Interviewer: The target is a histidine phosphatase family protein from Microbacterium, with this sequence: MVRLLLVRHATADWPDGVDDLERPVTAQGAAAARELGAYIAAHDLTPDVALVSVARRTRQTWEQLASELPTALDAQFEEDAYAASARRLLQVVRERGGDAETVLVVGHNPGIHDLVAVLSADRERVPLSYPTTTLAVLDLPADGWSGVEVGTASVERVVVKRSR

The starting design is a 70-residue minibinder: SEEERRERRKERREIGDDLYDFFEELQKELEEILKKILGGEDPELYEDLKEALRDIFRKIYSAIDKLFGF

Co-folded model of the target and the binder:
């Protein structure tokens, strides 16, 4: 059994003249990311590996989230996770999960939401929407990340920290 | 000013959040209706239509993301 944490980045701004890749999280988004990190720490969900898209907003989401974790963990920044499809994200997870018991991904919609759907064994457990700062916790029956199969995951919980 | 522009972007995002809530509730209601009509009578058709409905709503959420700056 391995555990996958699928996080959509926190709410991002788009100031004039800023490329999509460089969009920063808002102050409210940063606070929501910290709340998610506190939740992860309090519920024993701390990851062994963090796979984070190279976008500024996903890196900032990770930084804010990680500030609340009980242990220091350096993220692996993945170009292949930027605006990635579910298929590409699954490929990243299969290739980069290594010996981790718990892998966290910070990514983008629609790919991150689609990946929950693709992996879930039960369509009723897939959340209808996946707003910013949403976490889905998936339990997978694989012995290692390279062996993760579509349609086999139990969606253990979904947590929404969208700032409003 | 930049402060005024930032506040307008925040206001747009608040509208987008309201639309997320609205369409999520509508989707729940539609899936309940499909389940009530077809769930016992034709469960395979119910599952097919539910999947089609989820595909449509994913496009709606994607449009909200684009139009409202998420």
């Amino acid at each position: 059994m391995v555990r996958l944490l699928l996080v959509r980045h926190a709410t991002a701004d788009w100031p004039d003249g800023v490329d999509d890749l460089e969009r920063p999280v808002t102050a409210q988004g940063a606070a929501a990311a910290r709340e998610l990190g506190a939740y992860i720490a309090a519920h024993d969900l701390t990851p062994d590996v963090a796979l984070v898209s190279v976008a500024r907003r996903t890196r900032q989401t990770w930084e804010q989230l990680a500030s609340e974790l009980p242990t220091a963990l350096d993220a692996q920044f993945e170009e292949d996770a930027y605006a990635a499809s579910a298929r590409r994200l699954l490929q990243v997870v299969r290739e980069r999960g290594g010996d981790a018991e718990t892998v966290l991904v910070v990514g983008h919609n629609p790919g991150i939401h689609d990946l929950v759907a693709v992996l879930s064994a039960d369509r009723e457990r897939v959340p209808l929407s996946y707003p910013t700062t949403t976490l889905a916790v998936l339990d997978l029956p694989a012995d290692g990340w390279s062996g993760v199969e579509v349609g086999t995951a139990s969606v253990e919980r979904v947590v929404v920290k969208r700032s409003r | 000013s930049e402060e005024e522009r930032r506040e307008r972007r925040k206001e747009r995002r608040e509208i987008g959040d309201d639309l997320y809530d609205f369409f999520e509730e509508l989707q729940k209601e539609l899936e309940e209706i499909l389940k009530k009509i077809l769930g016992g009578e034709d469960p395979e058709l119910y599952e097919d239509l539910k999947e089609a409905l989820r595909d449509i709503f994913r496009k709606i959420y994607s449009a909200i993301d684009k139009l409202f700056g998420f």

How does it sit on the target?

Designer: Its first helix runs along target loops, pairing arginines with the target's Asp13 and Asp16, and aspartates with the target's Arg162 and Arg164. Its second helix meets the target's Asp114, Arg123, Glu124 and Arg8, and its tail reaches the target's Arg23. Both helices touch the target loop carrying Leu128 and Ser129. All structures and outcomes here are computed, not measured.

Interviewer: That is our working design until a mutant beats it. Take histidine in place of Arg9 and tyrosine in place of Arg58. The arginines form salt bridges with the target's Asp13 and Asp114, respectively. Is this bad news for predicted binding?

Designer: Yes, very bad news. The mutant has no reliable predicted pose. Losing a salt bridge from each helix may be why, though the effects can't be separated.

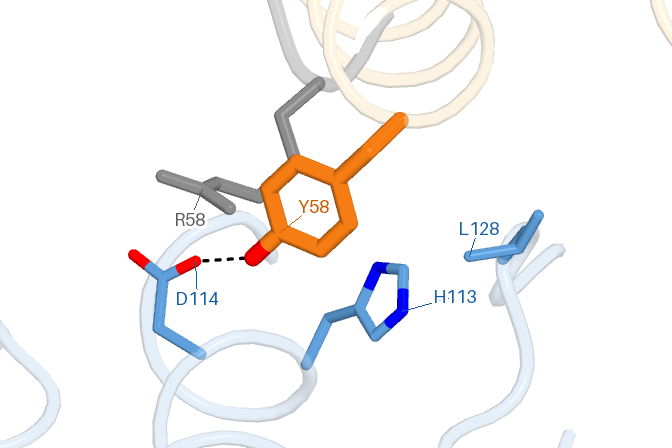
Tyrosine in place of Arg58 near target His113, Asp114 and Leu128, with the old side chain gray, the new one orange and target residues blue. In every panel, a dashed line is a polar contact in that particular model; only those that persist from model to model count as bonds in the text.

Interviewer: Glu24 rests against the target's Leu128 and hydrogen-bonds to its Ser129. Is isoleucine in place of Glu24 a predicted gain in affinity?

Designer: No, it sharply reduces predicted affinity, leaving the binder's placement uncertain. Isoleucine's side chain cannot form that hydrogen bond, but its shape could equally be the trouble.

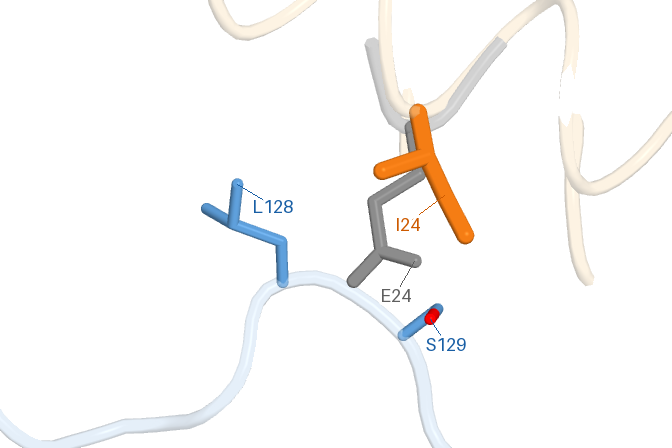
Isoleucine in place of Glu24, beside target Leu128 and Ser129.

Interviewer: What happens to modelled affinity with leucine in place of Glu51, which lies against the target's Arg123 in a salt bridge?

Designer: Modelled affinity falls. Leucine still touches Arg123, and the binder's Arg54 and Arg58 no longer crowd that positive charge, but apparently this doesn't repay the lost bridge.

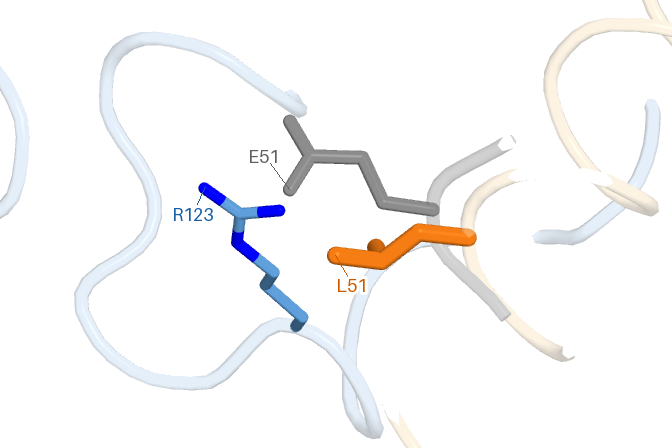
Leucine in place of Glu51, beside target Arg123.

Interviewer: Asp21 bridges the target's Arg162 and Arg164, and Gly69 makes a backbone hydrogen bond to its Arg23. Are asparagine in place of Asp21 and alanine in place of Gly69 expected to hurt binding?

Designer: Yes, badly, and no convincing complex is predicted. Asparagine removes a charge and alanine restricts the tail's backbone, so either could be responsible.

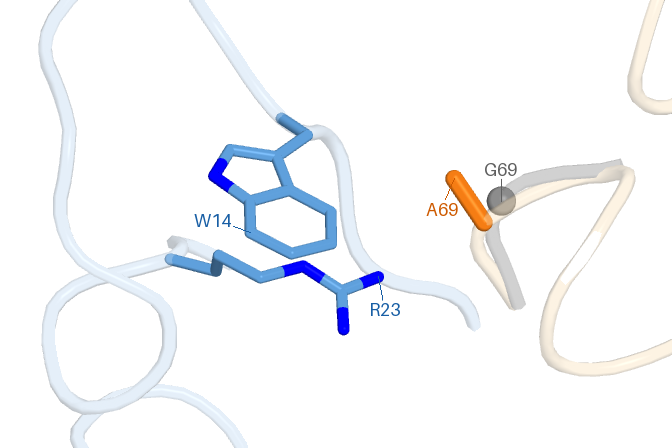
Alanine in place of Gly69, near target Trp14 and Arg23.

Interviewer: Tyr20 hydrogen-bonds to the target's Arg8 and lies against its Ser129 and Pro131. Does arginine in place of Tyr20 improve predicted affinity?

Designer: No, predicted affinity drops steeply, with no dependable pose. In this design, trading the ring for a positive charge near target arginines may be hard to accommodate.

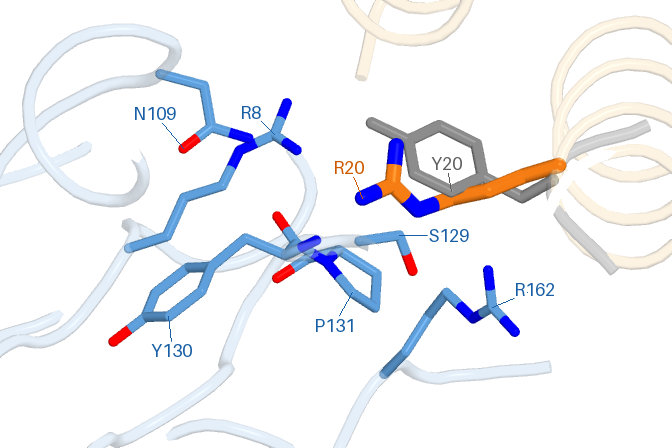
Arginine in place of Tyr20, laid onto the earlier design's pose, near target Arg8, Ser129, Pro131 and Arg162.

Interviewer: What happens with glutamine in place of Tyr61, which leans on the target's Ser129?

Designer: Computed affinity falls a long way, and the binder finds no clear position. A flexible, polar glutamine probably can't replace the ring's broad surface.

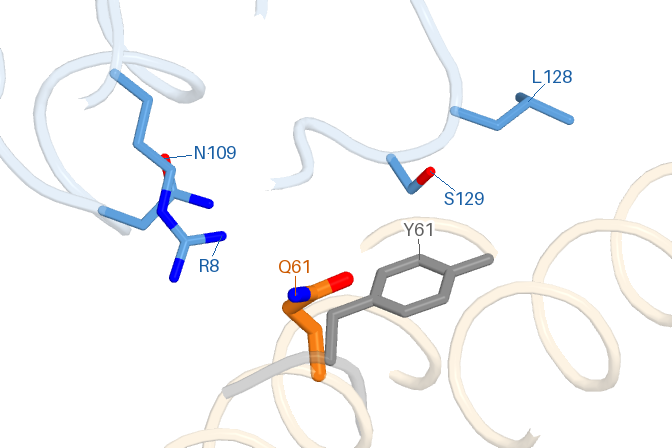
Glutamine in place of Tyr61, laid onto the earlier design's pose, near target Leu128 and Ser129.

Interviewer: Asp17 forms salt bridges with the target's Arg162 and Arg164, while Lys59 has no lasting target contact. Are glutamate in place of Asp17 and arginine in place of Lys59 bad news?

Designer: Yes, predicted binding weakens. Glu17 touches Arg162 but forms neither bridge, and the binder's Glu24 leaves the target's Leu128. The longer acid may misplace its charge, though Arg59 could contribute.

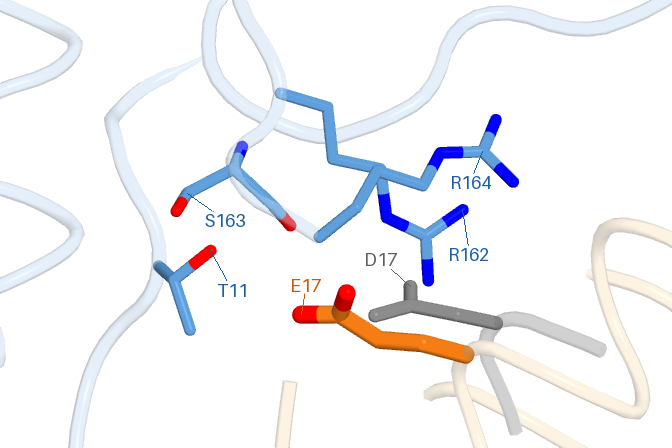
Glutamate in place of Asp17, near target Arg162 and Arg164.

Interviewer: At that same bridging position, is glutamine in place of Asp17 a predicted gain?

Designer: No, it reduces predicted affinity. Glutamine touches both target arginines without pairing charges, and the binder's Phe70 loses its backbone bond to the target's Arg23. Both mutants suggest that aspartate's charge and short reach matter together.

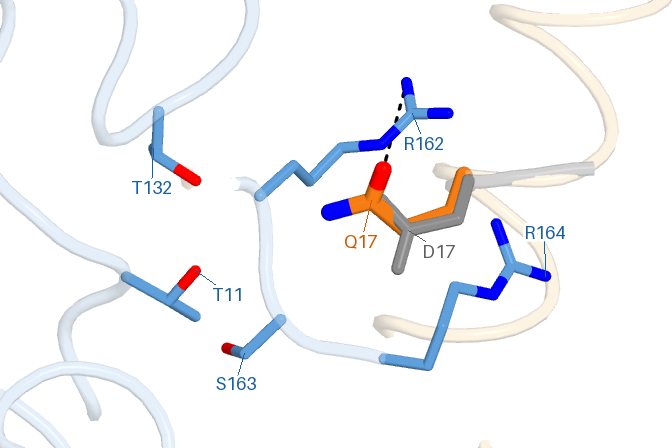
Glutamine in place of Asp17, near target Arg162 and Arg164.

Interviewer: What happens with alanine in place of Arg13, which pairs with the target's Asp13?

Designer: Expected affinity plunges, and no trustworthy pose emerges. Alanine has neither the reach nor the charge for that salt bridge, which seems to be an anchor.

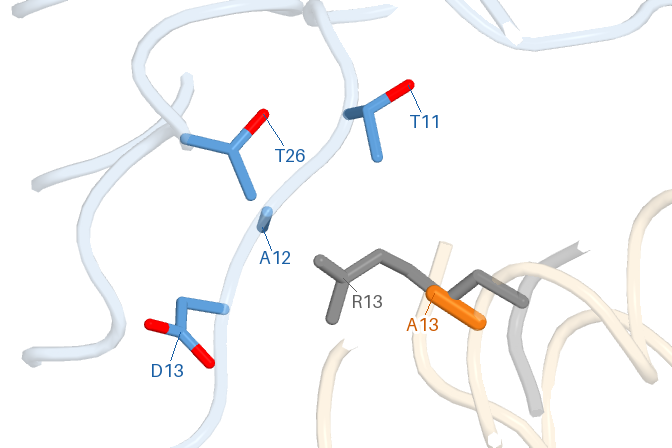
Alanine in place of Arg13, near target Thr11, Ala12 and Asp13.

Interviewer: Arg5 pairs with the target's Asp16. Is serine in place of Arg5 bad news?

Designer: No, neither good nor bad: predicted binding is about the same. Serine makes no stable contact, so this bridge near the helix's end looks dispensable. The starting sequence remains the working design.

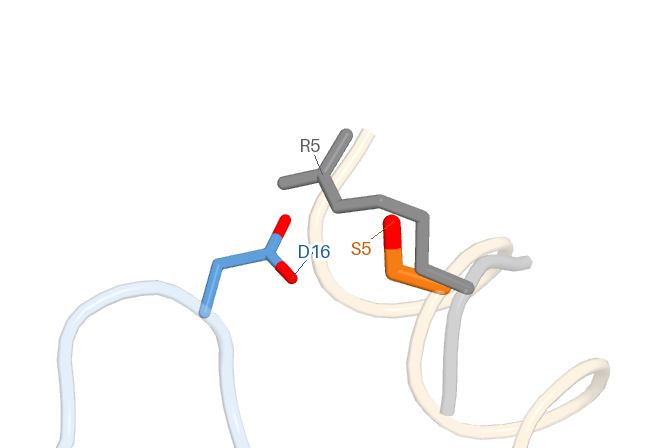
Serine in place of Arg5, near target Asp16.

Interviewer: Now arginine in place of Tyr20 comes with leucine in place of Phe70. Tyr20 contacts the target's Arg8, Ser129 and Pro131, and Phe70's backbone bonds to its Arg23. Is this pair a gain?

Designer: Yes, predicted affinity improves, and both enter the working design. Arg20 still lies against Ser129 and Pro131, despite the target's positive Arg162 nearby, while Leu70 only grazes Arg8 and Arg23. Since Arg20 alone fares so poorly, Leu70 seems to change how it is tolerated, but the contacts don't explain how.

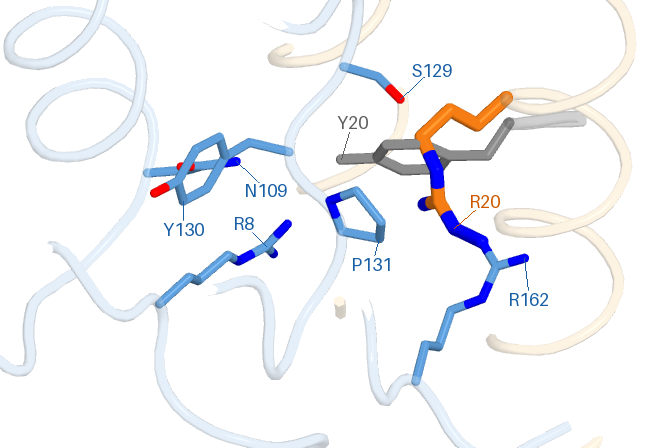
Arginine in place of Tyr20, near target Arg8, Ser129, Pro131 and Arg162.

Interviewer: Gln27 touches the target's Leu128, and Arg54 bonds to the target's Arg123 backbone and pairs with its Glu124. What happens with phenylalanine in place of Gln27 and lysine in place of Arg54?

Designer: Modelled affinity falls sharply, with no settled pose. The ring may be too bulky, or lysine may be unable to hold both of arginine's partners.

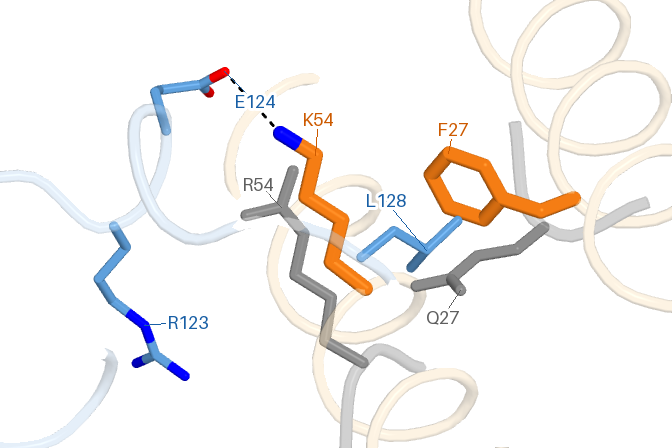
Lysine in place of Arg54 and phenylalanine in place of Gln27, near target Arg123, Glu124 and Leu128.

Interviewer: Arg9 pairs with the target's Asp13 and touches its Pro15, while Arg20 rests on its Ser129 and Pro131. Are leucine in place of Arg9 and aspartate in place of Arg20 bad news?

Designer: Yes, predicted binding is far weaker, and the pose is uncertain. Leucine gives up a salt bridge and aspartate may be too short to cover the loop, but neither change is isolated.

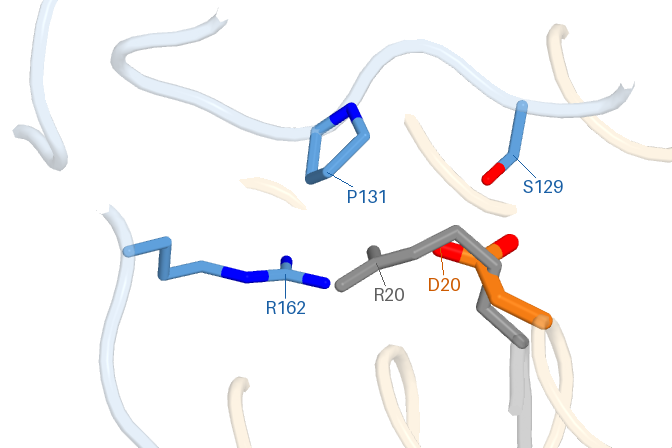
Aspartate in place of Arg20, near target Ser129, Pro131 and Arg162.

Interviewer: Tyr61 now covers the target's Leu128 as well as Ser129. Is aspartate in place of Tyr61 a gain?

Designer: No, it greatly reduces computed affinity and gives no reliable placement. As with glutamine, losing the aromatic surface is the likely cause.

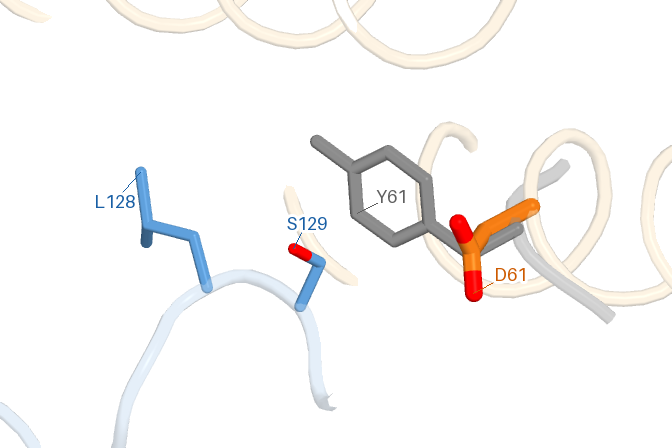
Aspartate in place of Tyr61, laid onto the earlier design's pose, near target Leu128 and Ser129.

Interviewer: What happens with histidine in place of Ser62, which just brushes the target's Pro110?

Designer: Predicted affinity rises, and His62 joins the working design. It nestles against the target's Asn109, Pro110 and His113 and hydrogen-bonds to His113, while the binder's Asp65 gains a bond to Asn109. The polar ring seems to fill space that serine leaves empty.

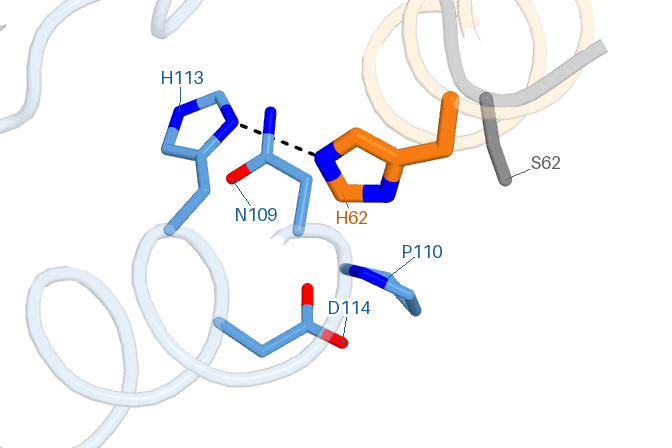
Histidine in place of Ser62, near target Asn109, Pro110 and His113.

Interviewer: His62 holds those contacts, and Lys28 lies against the target's Leu128. Are valine in place of Lys28 and threonine in place of His62 bad news?

Designer: Yes, expected binding weakens. Val28 scarcely reaches Leu128, Thr62 keeps only the target's Pro110, and the binder's Asp65 loses its new bond. Both smaller side chains cover less surface, so both may contribute.

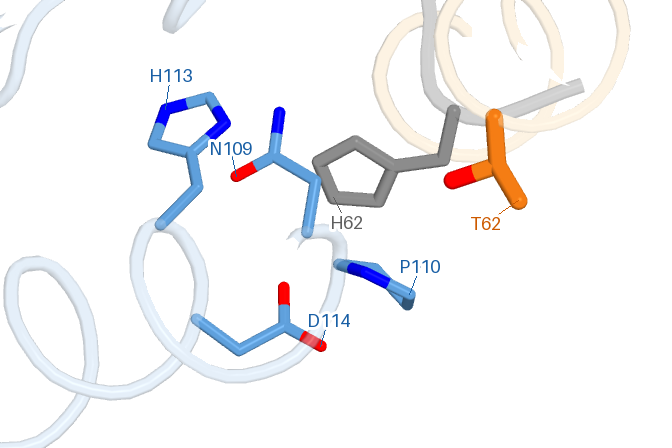
Threonine in place of His62, near target Asn109, Pro110 and His113.

Interviewer: Glu14 grazes the target's Arg164, and Glu24 now touches and hydrogen-bonds to its Ser129. Are aspartate in place of Glu14 and valine in place of Glu24 a gain?

Designer: Yes, modelled affinity improves, and both are kept. Asp14 makes a backbone hydrogen bond to Arg164, while Val24 only skims the target's Leu128 and Ser129. The new bond may help, but neither substitution can take sole credit. Glu24's hydrogen bond is evidently dispensable here, and the contacts don't explain why valine is tolerated when isoleucine in the starting design is not.

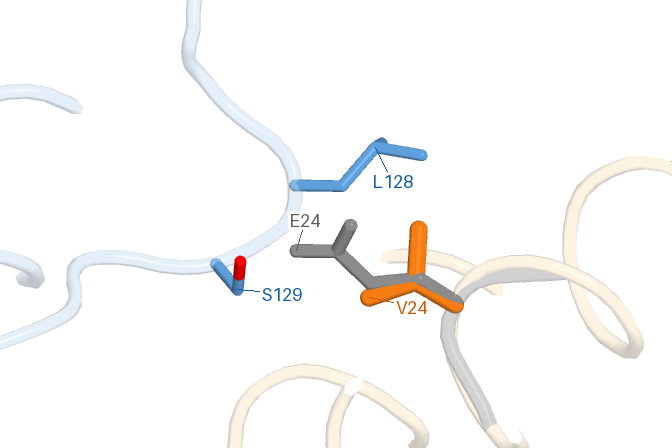
Valine in place of Glu24, beside target Leu128 and Ser129.

Interviewer: Arg54 engages the target's Arg123 backbone, Glu124 and Leu128, and Asp55 pairs with its Arg123. What happens with tryptophan in place of Arg54 and glutamate in place of Asp55?

Designer: Predicted affinity falls. Trp54 lies against the target's His113, Ala117, Arg123 and Val126, while Glu55 has no steady partner. The added surface probably fails to make up for two salt bridges and a hydrogen bond.

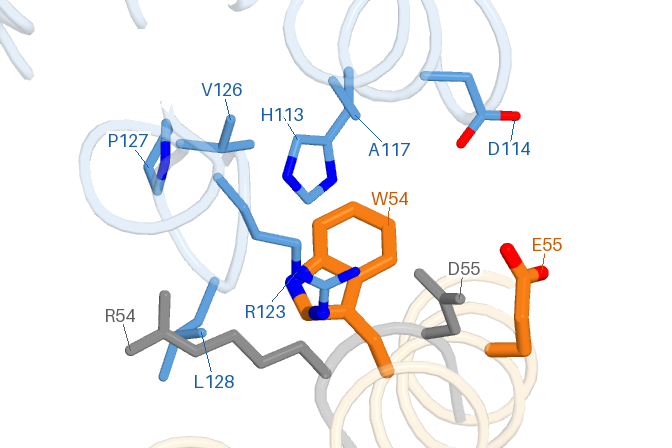
Tryptophan in place of Arg54 and glutamate in place of Asp55, near target His113, Ala117, Arg123 and Val126.

Interviewer: His62 still sits against the target's Asn109, Pro110 and His113. Is arginine in place of His62 bad news?

Designer: Yes, predicted binding is much weaker. Arginine retains only Pro110, the binder's Asp65 loses its bond to Asn109, and its Tyr61 leaves the target's Leu128. With serine and threonine in mind, histidine's shape and hydrogen bonding seem to matter more than size alone.

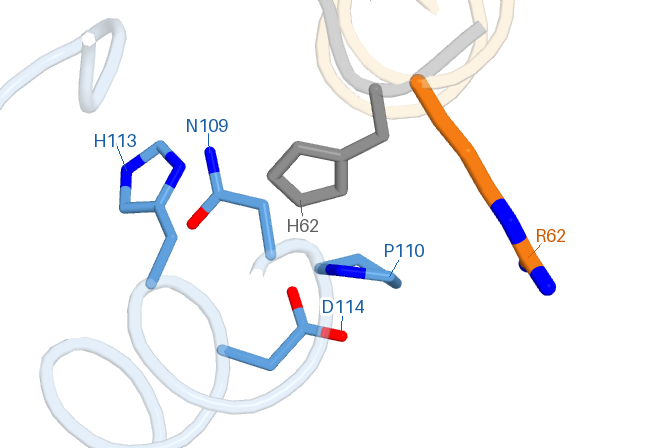
Arginine in place of His62, near target Asn109, Pro110 and His113.

Interviewer: Which design comes out best overall?

Designer: The one with aspartate in place of Glu14, arginine in place of Tyr20, valine in place of Glu24, histidine in place of Ser62 and leucine in place of Phe70. It is predicted to bind far better than the start, with a confidently modelled interface: SEEERRERRKERRDIGDDLRDFFVELQKELEEILKKILGGEDPELYEDLKEALRDIFRKIYHAIDKLFGL

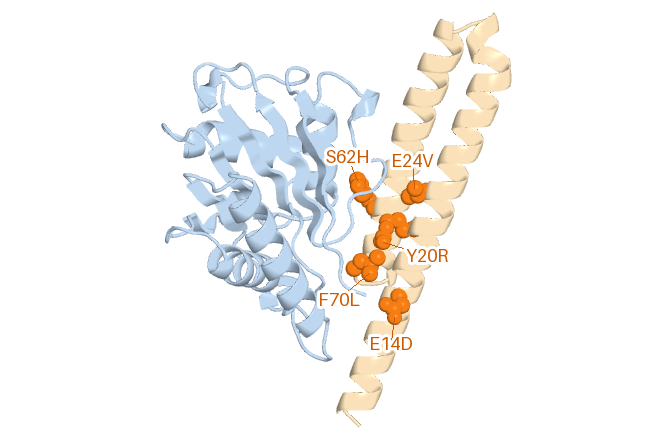
The whole final complex, with the target pale blue, the binder pale orange and side chains that differ from the start as orange spheres.

Interviewer: So what does this target want from a binder?

Designer: The predictions favor complementary charges with suitable reach. On the first helix, Arg9 and Arg13 meet the target's Asp13, while aspartates at 17, 18 and 21 face its Arg162 and Arg164. On the second, Glu51 and Asp55 pair with the target's Arg123, Lys50 and Arg54 with its Glu124, Arg58 with its Asp114, and Asp65 with its Arg8. Single substitutions support Arg13, Asp17 and Glu51 most directly, whereas the binder's Arg5 looks optional.

They also favor two rings, tyrosine at 61 against the target's Leu128 and Ser129, and histidine at 62 against its Asn109, Pro110 and His113. The binder's Arg20 with Leu70, and Asp14 with Val24, are supported only as pairs. The changes to avoid are neutralizing the central salt bridges, trading them for hydrophobic bulk and replacing either ring, and even swaps that keep the charge deserve caution.